Biochemist: What surface does this minibinder cover? The target is an Xcc1710-like domain-containing protein from Pseudomonadota.

The target sequence is: MKLHADQPQSLNTVTGYGPGYIEINAIRHETAVLVMPEGNVEPWPVSRFEDLEPAHFEALLKKSPEVVLLGTGSTLRFPHPRLTAALSRLHIGVDAMDLQAACRTYNILMAEGRKVAAVLLVEPAA

The 64-residue starting binder is: RTIIEEFIDYVYKNFGFSRASLLRFLEEKYKEISGKSGLSKEEIYEKIAEEQLSPYYEMFLEEQ

Structure prediction before any mutation:
């Protein structure tokens, strides 16, 4: 007798990126996103790196991530320590990377089973 | 260990930025100004940390 088995749900995978978009599970996103291996891809309400505020990072606390990746777009930029202080006080690491590095690192950590939260800025297409 | 190596470890330990990310930033900025100074590579890295990573570098120096 063969029983129906639940199919493993695929993890959220970055499948592409480019000017003005990030592609997750082959779905294009044209604004900043919060992505974790499980769950829905969520919009992250930040348009530009310069608009980052502490609340944007504090909102991640309810997700209980082990590590946070900040994708800063086409160039690497480091956020001011005041922005990530709530995460630092809880010893949740935040790494900053350009878009290419952030997407690659997210997929590696996701495949390793880490509870990573990636917040990926999407720069407007020229 | 150099001051910059200690700074990199401090930032990793206290803020989580990977050593690779911070070194990549320092190397990119170094390439922009190398050959225009009589300073050593380490001295240039220290100036980059002071000028462009100042919140972190100031906090690091205060804790030394």
């Amino acid at each position: 007798m063969k029983l129906h088995a639940d199919q493993p749900q695929s993890l959220n995978t970055v499948t592409g990126y480019g000017p003005g978009y990030i592609e997750i599970n082959a779905i294009r996103h044209e604004t900043a996103v919060l992505v974790m291996p499980e769950g829905n891809v969520e919009p992250w309400p930040v348009s530009r790196f310069e608009d980052l505020e502490p609340a944007h990072f504090e909102a991640l606390l309810k997700k209980s991530p082990e590590v946070v990746l900040l994708g800063t777009g086409s160039t690497l930029r480091f956020p001011h320590p005041r922005l990530t202080a709530a995460l630092s006080r809880l010893h949740i690491g935040v790494d900053a990377m350009d878009l290419q590095a952030a997407c690659r690192t997210y997929n590696i950590l996701m495949a390793e089973g880490r509870k990573v939260a990636a917040v990926l800025l999407v720069e407007p297409a020229a | 260990r150099t001051i910059i190596e200690e700074f990199i470890d401090y930032v990793y330990k206290n803020f989580g930025f990977s050593r690779a990310s911070l070194l990549r930033f320092l190397e990119e900025k170094y390439k922009e100004i190398s050959g225009k100074s009589g300073l050593s590579k380490e001295e240039i890295y220290e100036k980059i940390a002071e000028e462009q990573l100042s919140p972190y570098y100031e906090m690091f120096l205060e804790e030394q």

Structural biologist: The site combines loops, a short stretch of strand and neighboring helical residues, with both hydrophobic and acidic side chains. Every structure and outcome here comes from computation rather than measurement.

Biochemist: Round one makes the replacement R24K in the binder's second helix. What does the arginine touch?

Structural biologist: The starting design has no reliable placement, so its contacts are unknown. The replacement is computed to be favorable and gives us our working design. K24 forms a salt bridge with target D98. Both side chains are positive, so lysine's shorter reach may simply fit better.

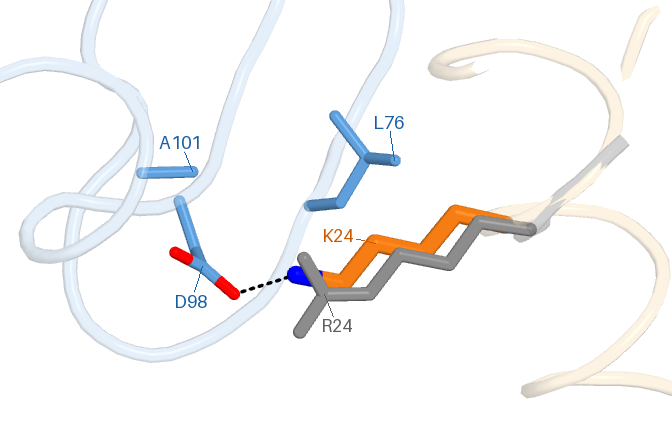
R24K near target L76, D98 and A101, with the old side chain gray, the new one orange and target residues blue. In every panel, a dashed line is a polar contact in that particular model; the text counts only contacts that most of the models share.

Biochemist: What about F25Y/S54P?

Structural biologist: Binder F25 rests against target L76 and F78, while S54 has no lasting contact. The pair is computed to be unfavorable and is dropped. The pose becomes uncertain, perhaps because proline disturbs the third helix, though neither replacement is tested alone.

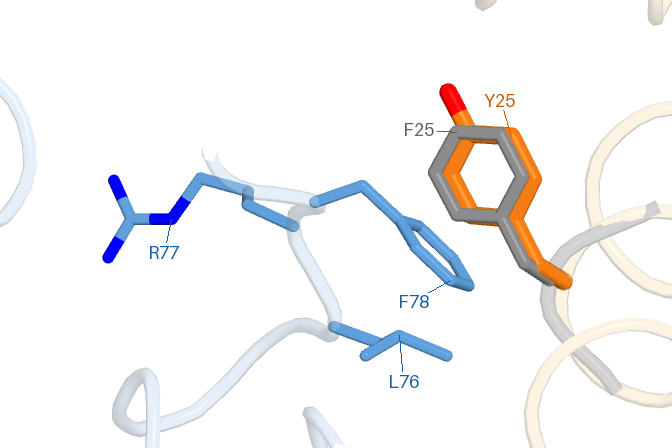
F25Y beside target L76, R77 and F78.

Biochemist: And G16F/S21K in round three?

Structural biologist: Binder G16, in a loop, grazes target G93, V94 and D95. Binder S21, in the second helix, hydrogen-bonds to target D95 and the A96 backbone. This round is computed to be strongly unfavorable, leaving no dependable pose. Either larger side chain could crowd this close approach.

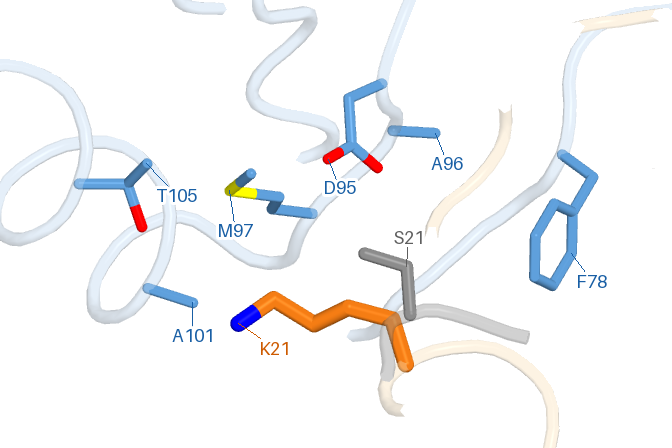
S21K among target F78, D95, A96 and M97.

Biochemist: How does S21W/Y56L fare?

Structural biologist: Besides that serine, it changes binder Y56, which hydrogen-bonds to the target's P79 backbone and leans on P81. Together they are computed to be very unfavorable. The binder cannot be placed reliably, plausibly because neither new side chain reproduces the hydroxyl's bonding.

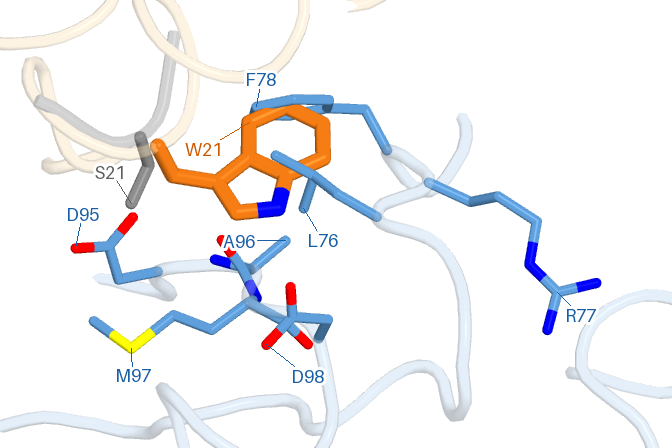
S21W laid onto the earlier design's pose, near target F78, D95 and A96.

Biochemist: Round five tries F15Y/K24R.

Structural biologist: Binder F15 shares a backbone hydrogen bond with target V94, and K24 pairs with target D98. The combination is computed to be unfavorable, with an unresolved pose. Undoing round one could explain that, so the tyrosine's own effect is unclear.

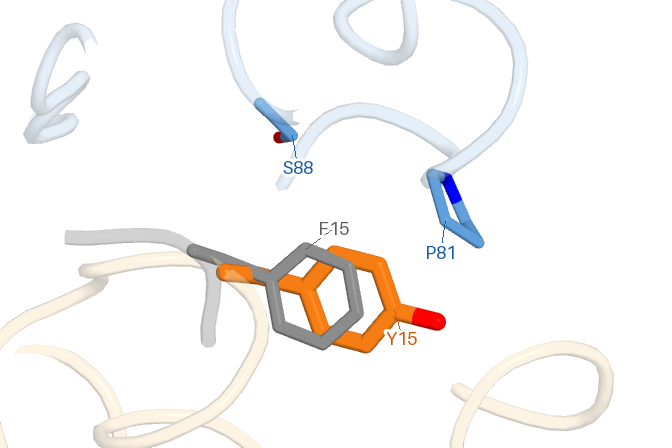
F15Y near target P81 and S88.

Biochemist: What happens with E6K/K31R?

Structural biologist: Neither binder residue touches the target consistently. The change is computed to be neutral, and the working design stays as it is. The new side chains also lack steady contacts, which probably explains the indifference.

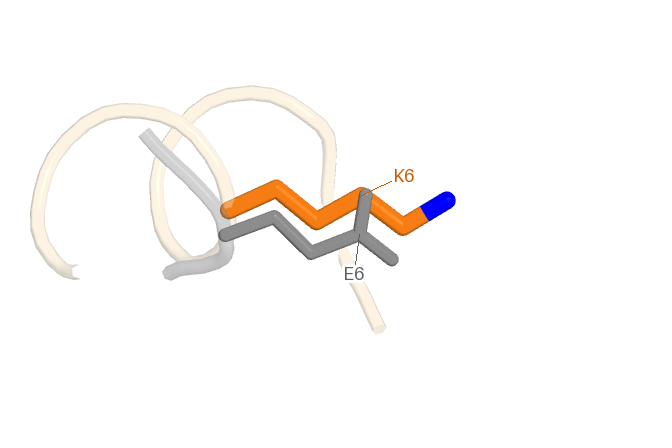
E6K, with no target residue close enough to draw.

Biochemist: Next is Y12M/F25Y/E46K.

Structural biologist: Of these binder residues, only F25 engages the target, at L76 and F78. The trio is computed to be favorable, and all three carry forward. Y25 keeps that packing, M12 and K46 make no steady contact, and binder F17 loses contact with target A96. These contacts don't explain the gain, but tyrosine's acceptance here points toward proline as round two's problem.

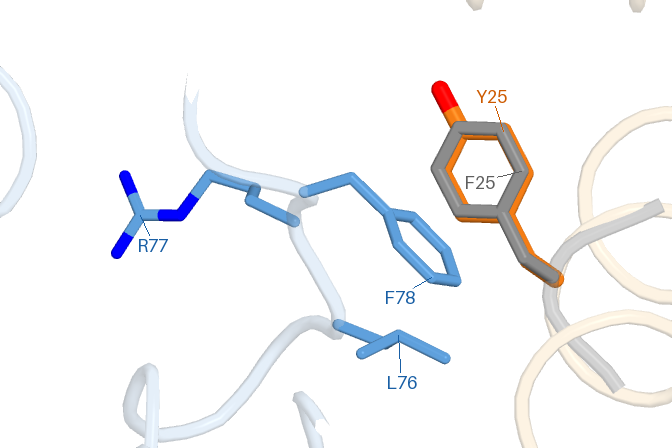
F25Y alongside target L76, R77 and F78.

Biochemist: What does S18R/S21D do to that design?

Structural biologist: Binder S18 hydrogen-bonds to target D95 through both backbone and side chain, while S21 bonds to target D95 and A96. Replacing both is computed to be highly unfavorable. No convincing pose remains. Aspartate may repel D95, and arginine may be too long to stand in for serine.

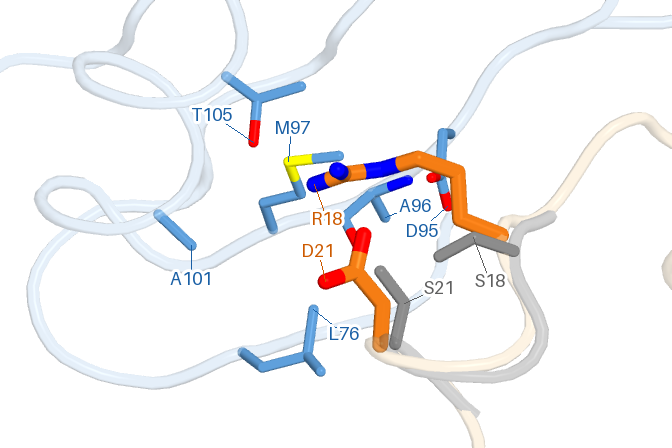
S18R/S21D laid onto the earlier design's pose, near target D95, A96 and M97.

Biochemist: And round nine, F17M/E28K/L53F?

Structural biologist: The binder's loop residue F17 lies against target F78, P79, V94 and D95. Binder E28 sits near the like-charged target D98, and binder L53 meets target F78. The set is computed to be strongly unfavorable, and the placement becomes doubtful. Reshaping the packing around F78 may outweigh any charge relief, but the effects can't be separated.

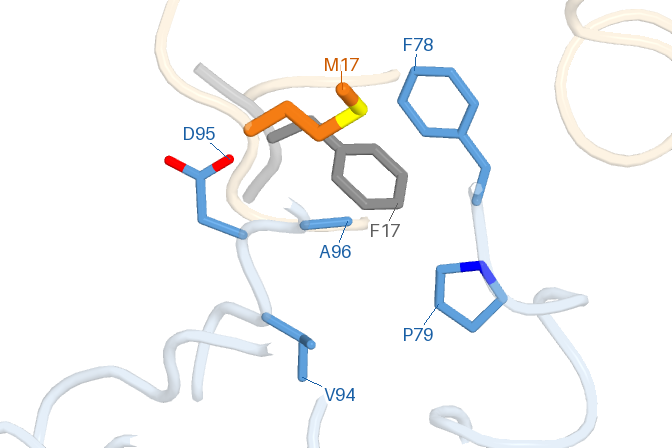
F17M among target F78, P79, V94 and D95.

Biochemist: Round ten brings Y30K/E63S.

Structural biologist: Neither binder position has a stable target contact. The pair is computed to be favorable and joins the working design. K30 and S63 have none either, so the contacts offer no explanation.

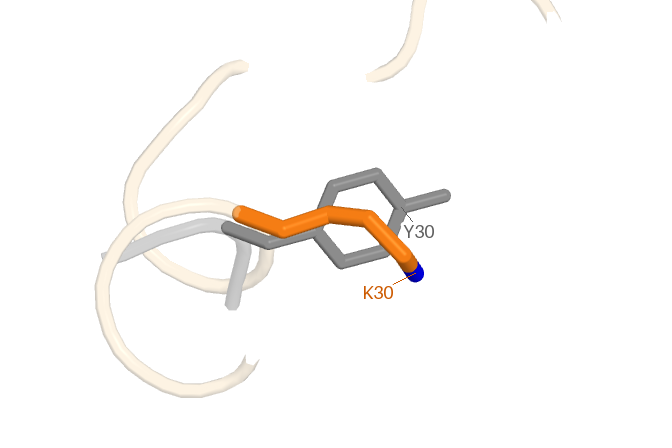
Y30K, with no target residue near enough to show.

Biochemist: What about L22V/P55K?

Structural biologist: Binder L22 touches target F78, and binder P55 sits against target H80 and P81. By a wide margin, this is computed to be unfavorable. Both new residues keep those partners, but binder F17 loses target V94. A shorter side chain at 22, or the loss of proline's rigidity, might shift the fit.

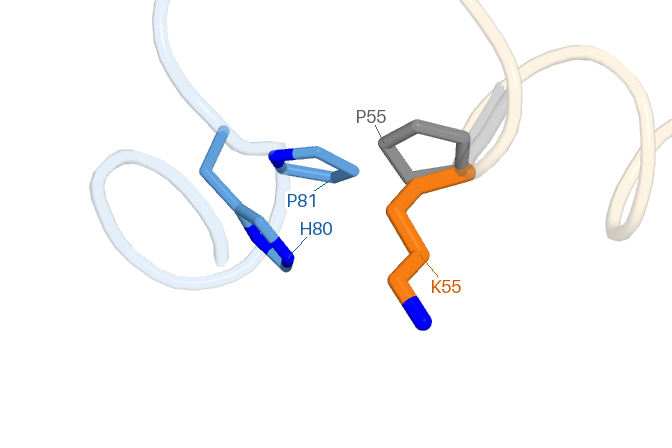
P55K beside target H80 and P81.

Biochemist: Then M59L alone?

Structural biologist: M59, in the binder's third helix, contacts target P81. Leucine is computed to be about neutral, so methionine stays. L59 also reaches P81, suggesting that either aliphatic shape serves.

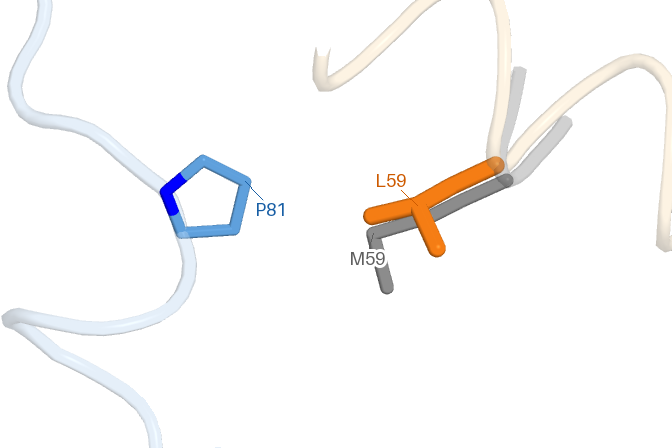
M59L next to target P81.

Biochemist: How about F17W?

Structural biologist: Binder F17 now contacts target F78, V94 and D95. Tryptophan there is computed to be very unfavorable. It retains only F78, and its larger ring may fit poorly beside the target strand.

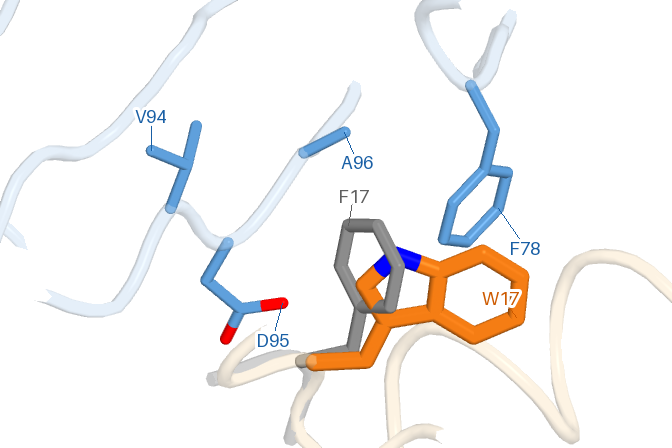
F17W near target F78, V94, D95 and A96.

Biochemist: Round fourteen tries M59F.

Structural biologist: That again replaces the methionine on target P81, and it is computed to be sharply unfavorable. F59 still touches P81, but binder F15 no longer does. Since leucine is tolerated, the bulky, rigid ring may be displacing F15.

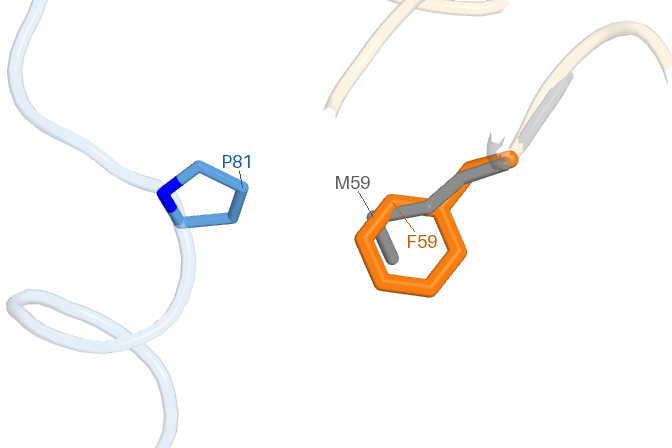
M59F next to target P81.

Biochemist: What comes of F17I/L26F?

Structural biologist: Binder F17 has target F78, V94 and D95 as partners, while L26 has no steady one. This round is computed to be strongly favorable, and both replacements are kept. I17 touches only F78, and F26 makes no regular contact. Binder S21 gains packing against target F78, as does K24 against target L76. Tryptophan sheds the same contacts as isoleucine, so size may be the difference, with a compact residue letting the second helix settle closer. F26 could also contribute.

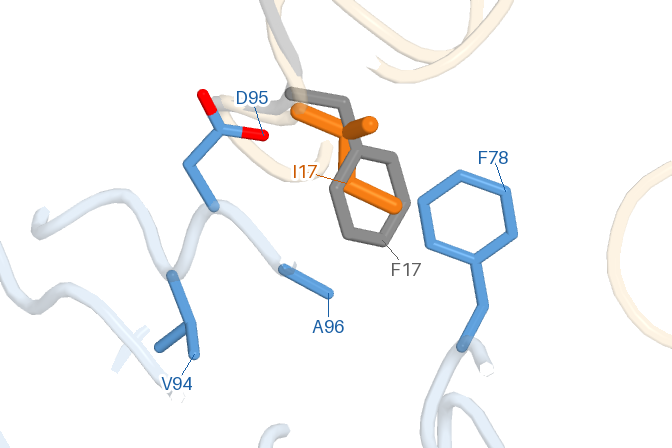
F17I near target F78, V94, D95 and A96.

Biochemist: And G16A/Y25H?

Structural biologist: Binder G16 brushes target G93, V94 and D95, and Y25 spans target L76 and F78. The result is computed to be heavily unfavorable. Binder A16 presses on G93 and H25 keeps only F78, while F15's backbone bond to V94 and K24's packing against L76 disappear. The added methyl may push the loop away, and histidine may cover the hydrophobic patch less well.

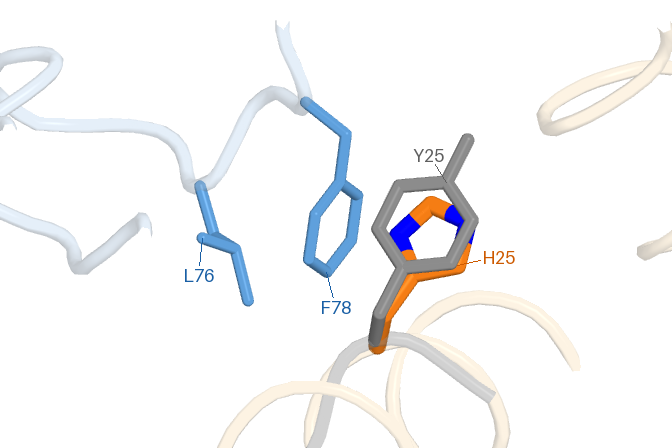
Y25H beside target L76 and F78.

Biochemist: Which design comes out best overall?

Structural biologist: The one from round fifteen, carrying Y12M/F17I/R24K/F25Y/L26F/Y30K/E46K/E63S. It is computed to be far more favorable than the start, with a confidently predicted interface.

Its sequence is: RTIIEEFIDYVMKNFGISRASLLKYFEEKKKEISGKSGLSKEEIYKKIAEEQLSPYYEMFLESQ

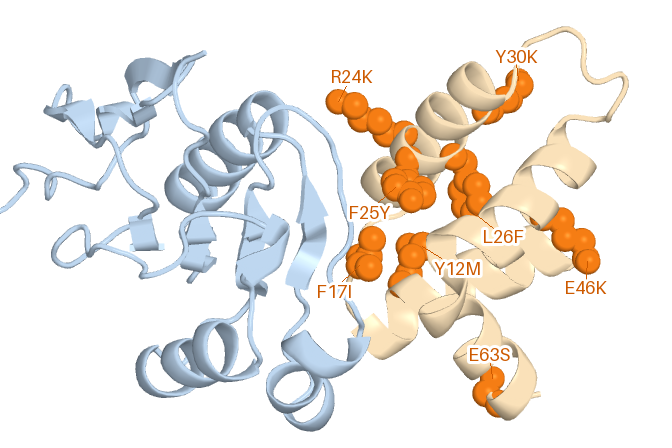
The whole final complex, with the target pale blue, the binder pale orange and side chains that differ from the start as orange spheres.

Biochemist: So what does this target want from a binder?

Structural biologist: The predictions favor hydrophobic cover around target F78, supplied by binder I17, L22, Y25 and L53, with the ring at 25 also reaching target L76. Along the target strand, they favor small residues and hydrogen bonds: glycine at binder position 16, serines at 18 and 21 facing D95, and F15's backbone paired with V94. Lysine at 24 suits target D98. Around target P79, H80 and P81, they favor keeping binder P55 and Y56, with methionine or leucine at 59.

They disfavor tryptophan at 17, phenylalanine at 59 and arginine at 24. On the weaker evidence of combined replacements, they also argue against enlarging G16, putting charged or bulky residues in place of the two serines, or introducing proline at 54.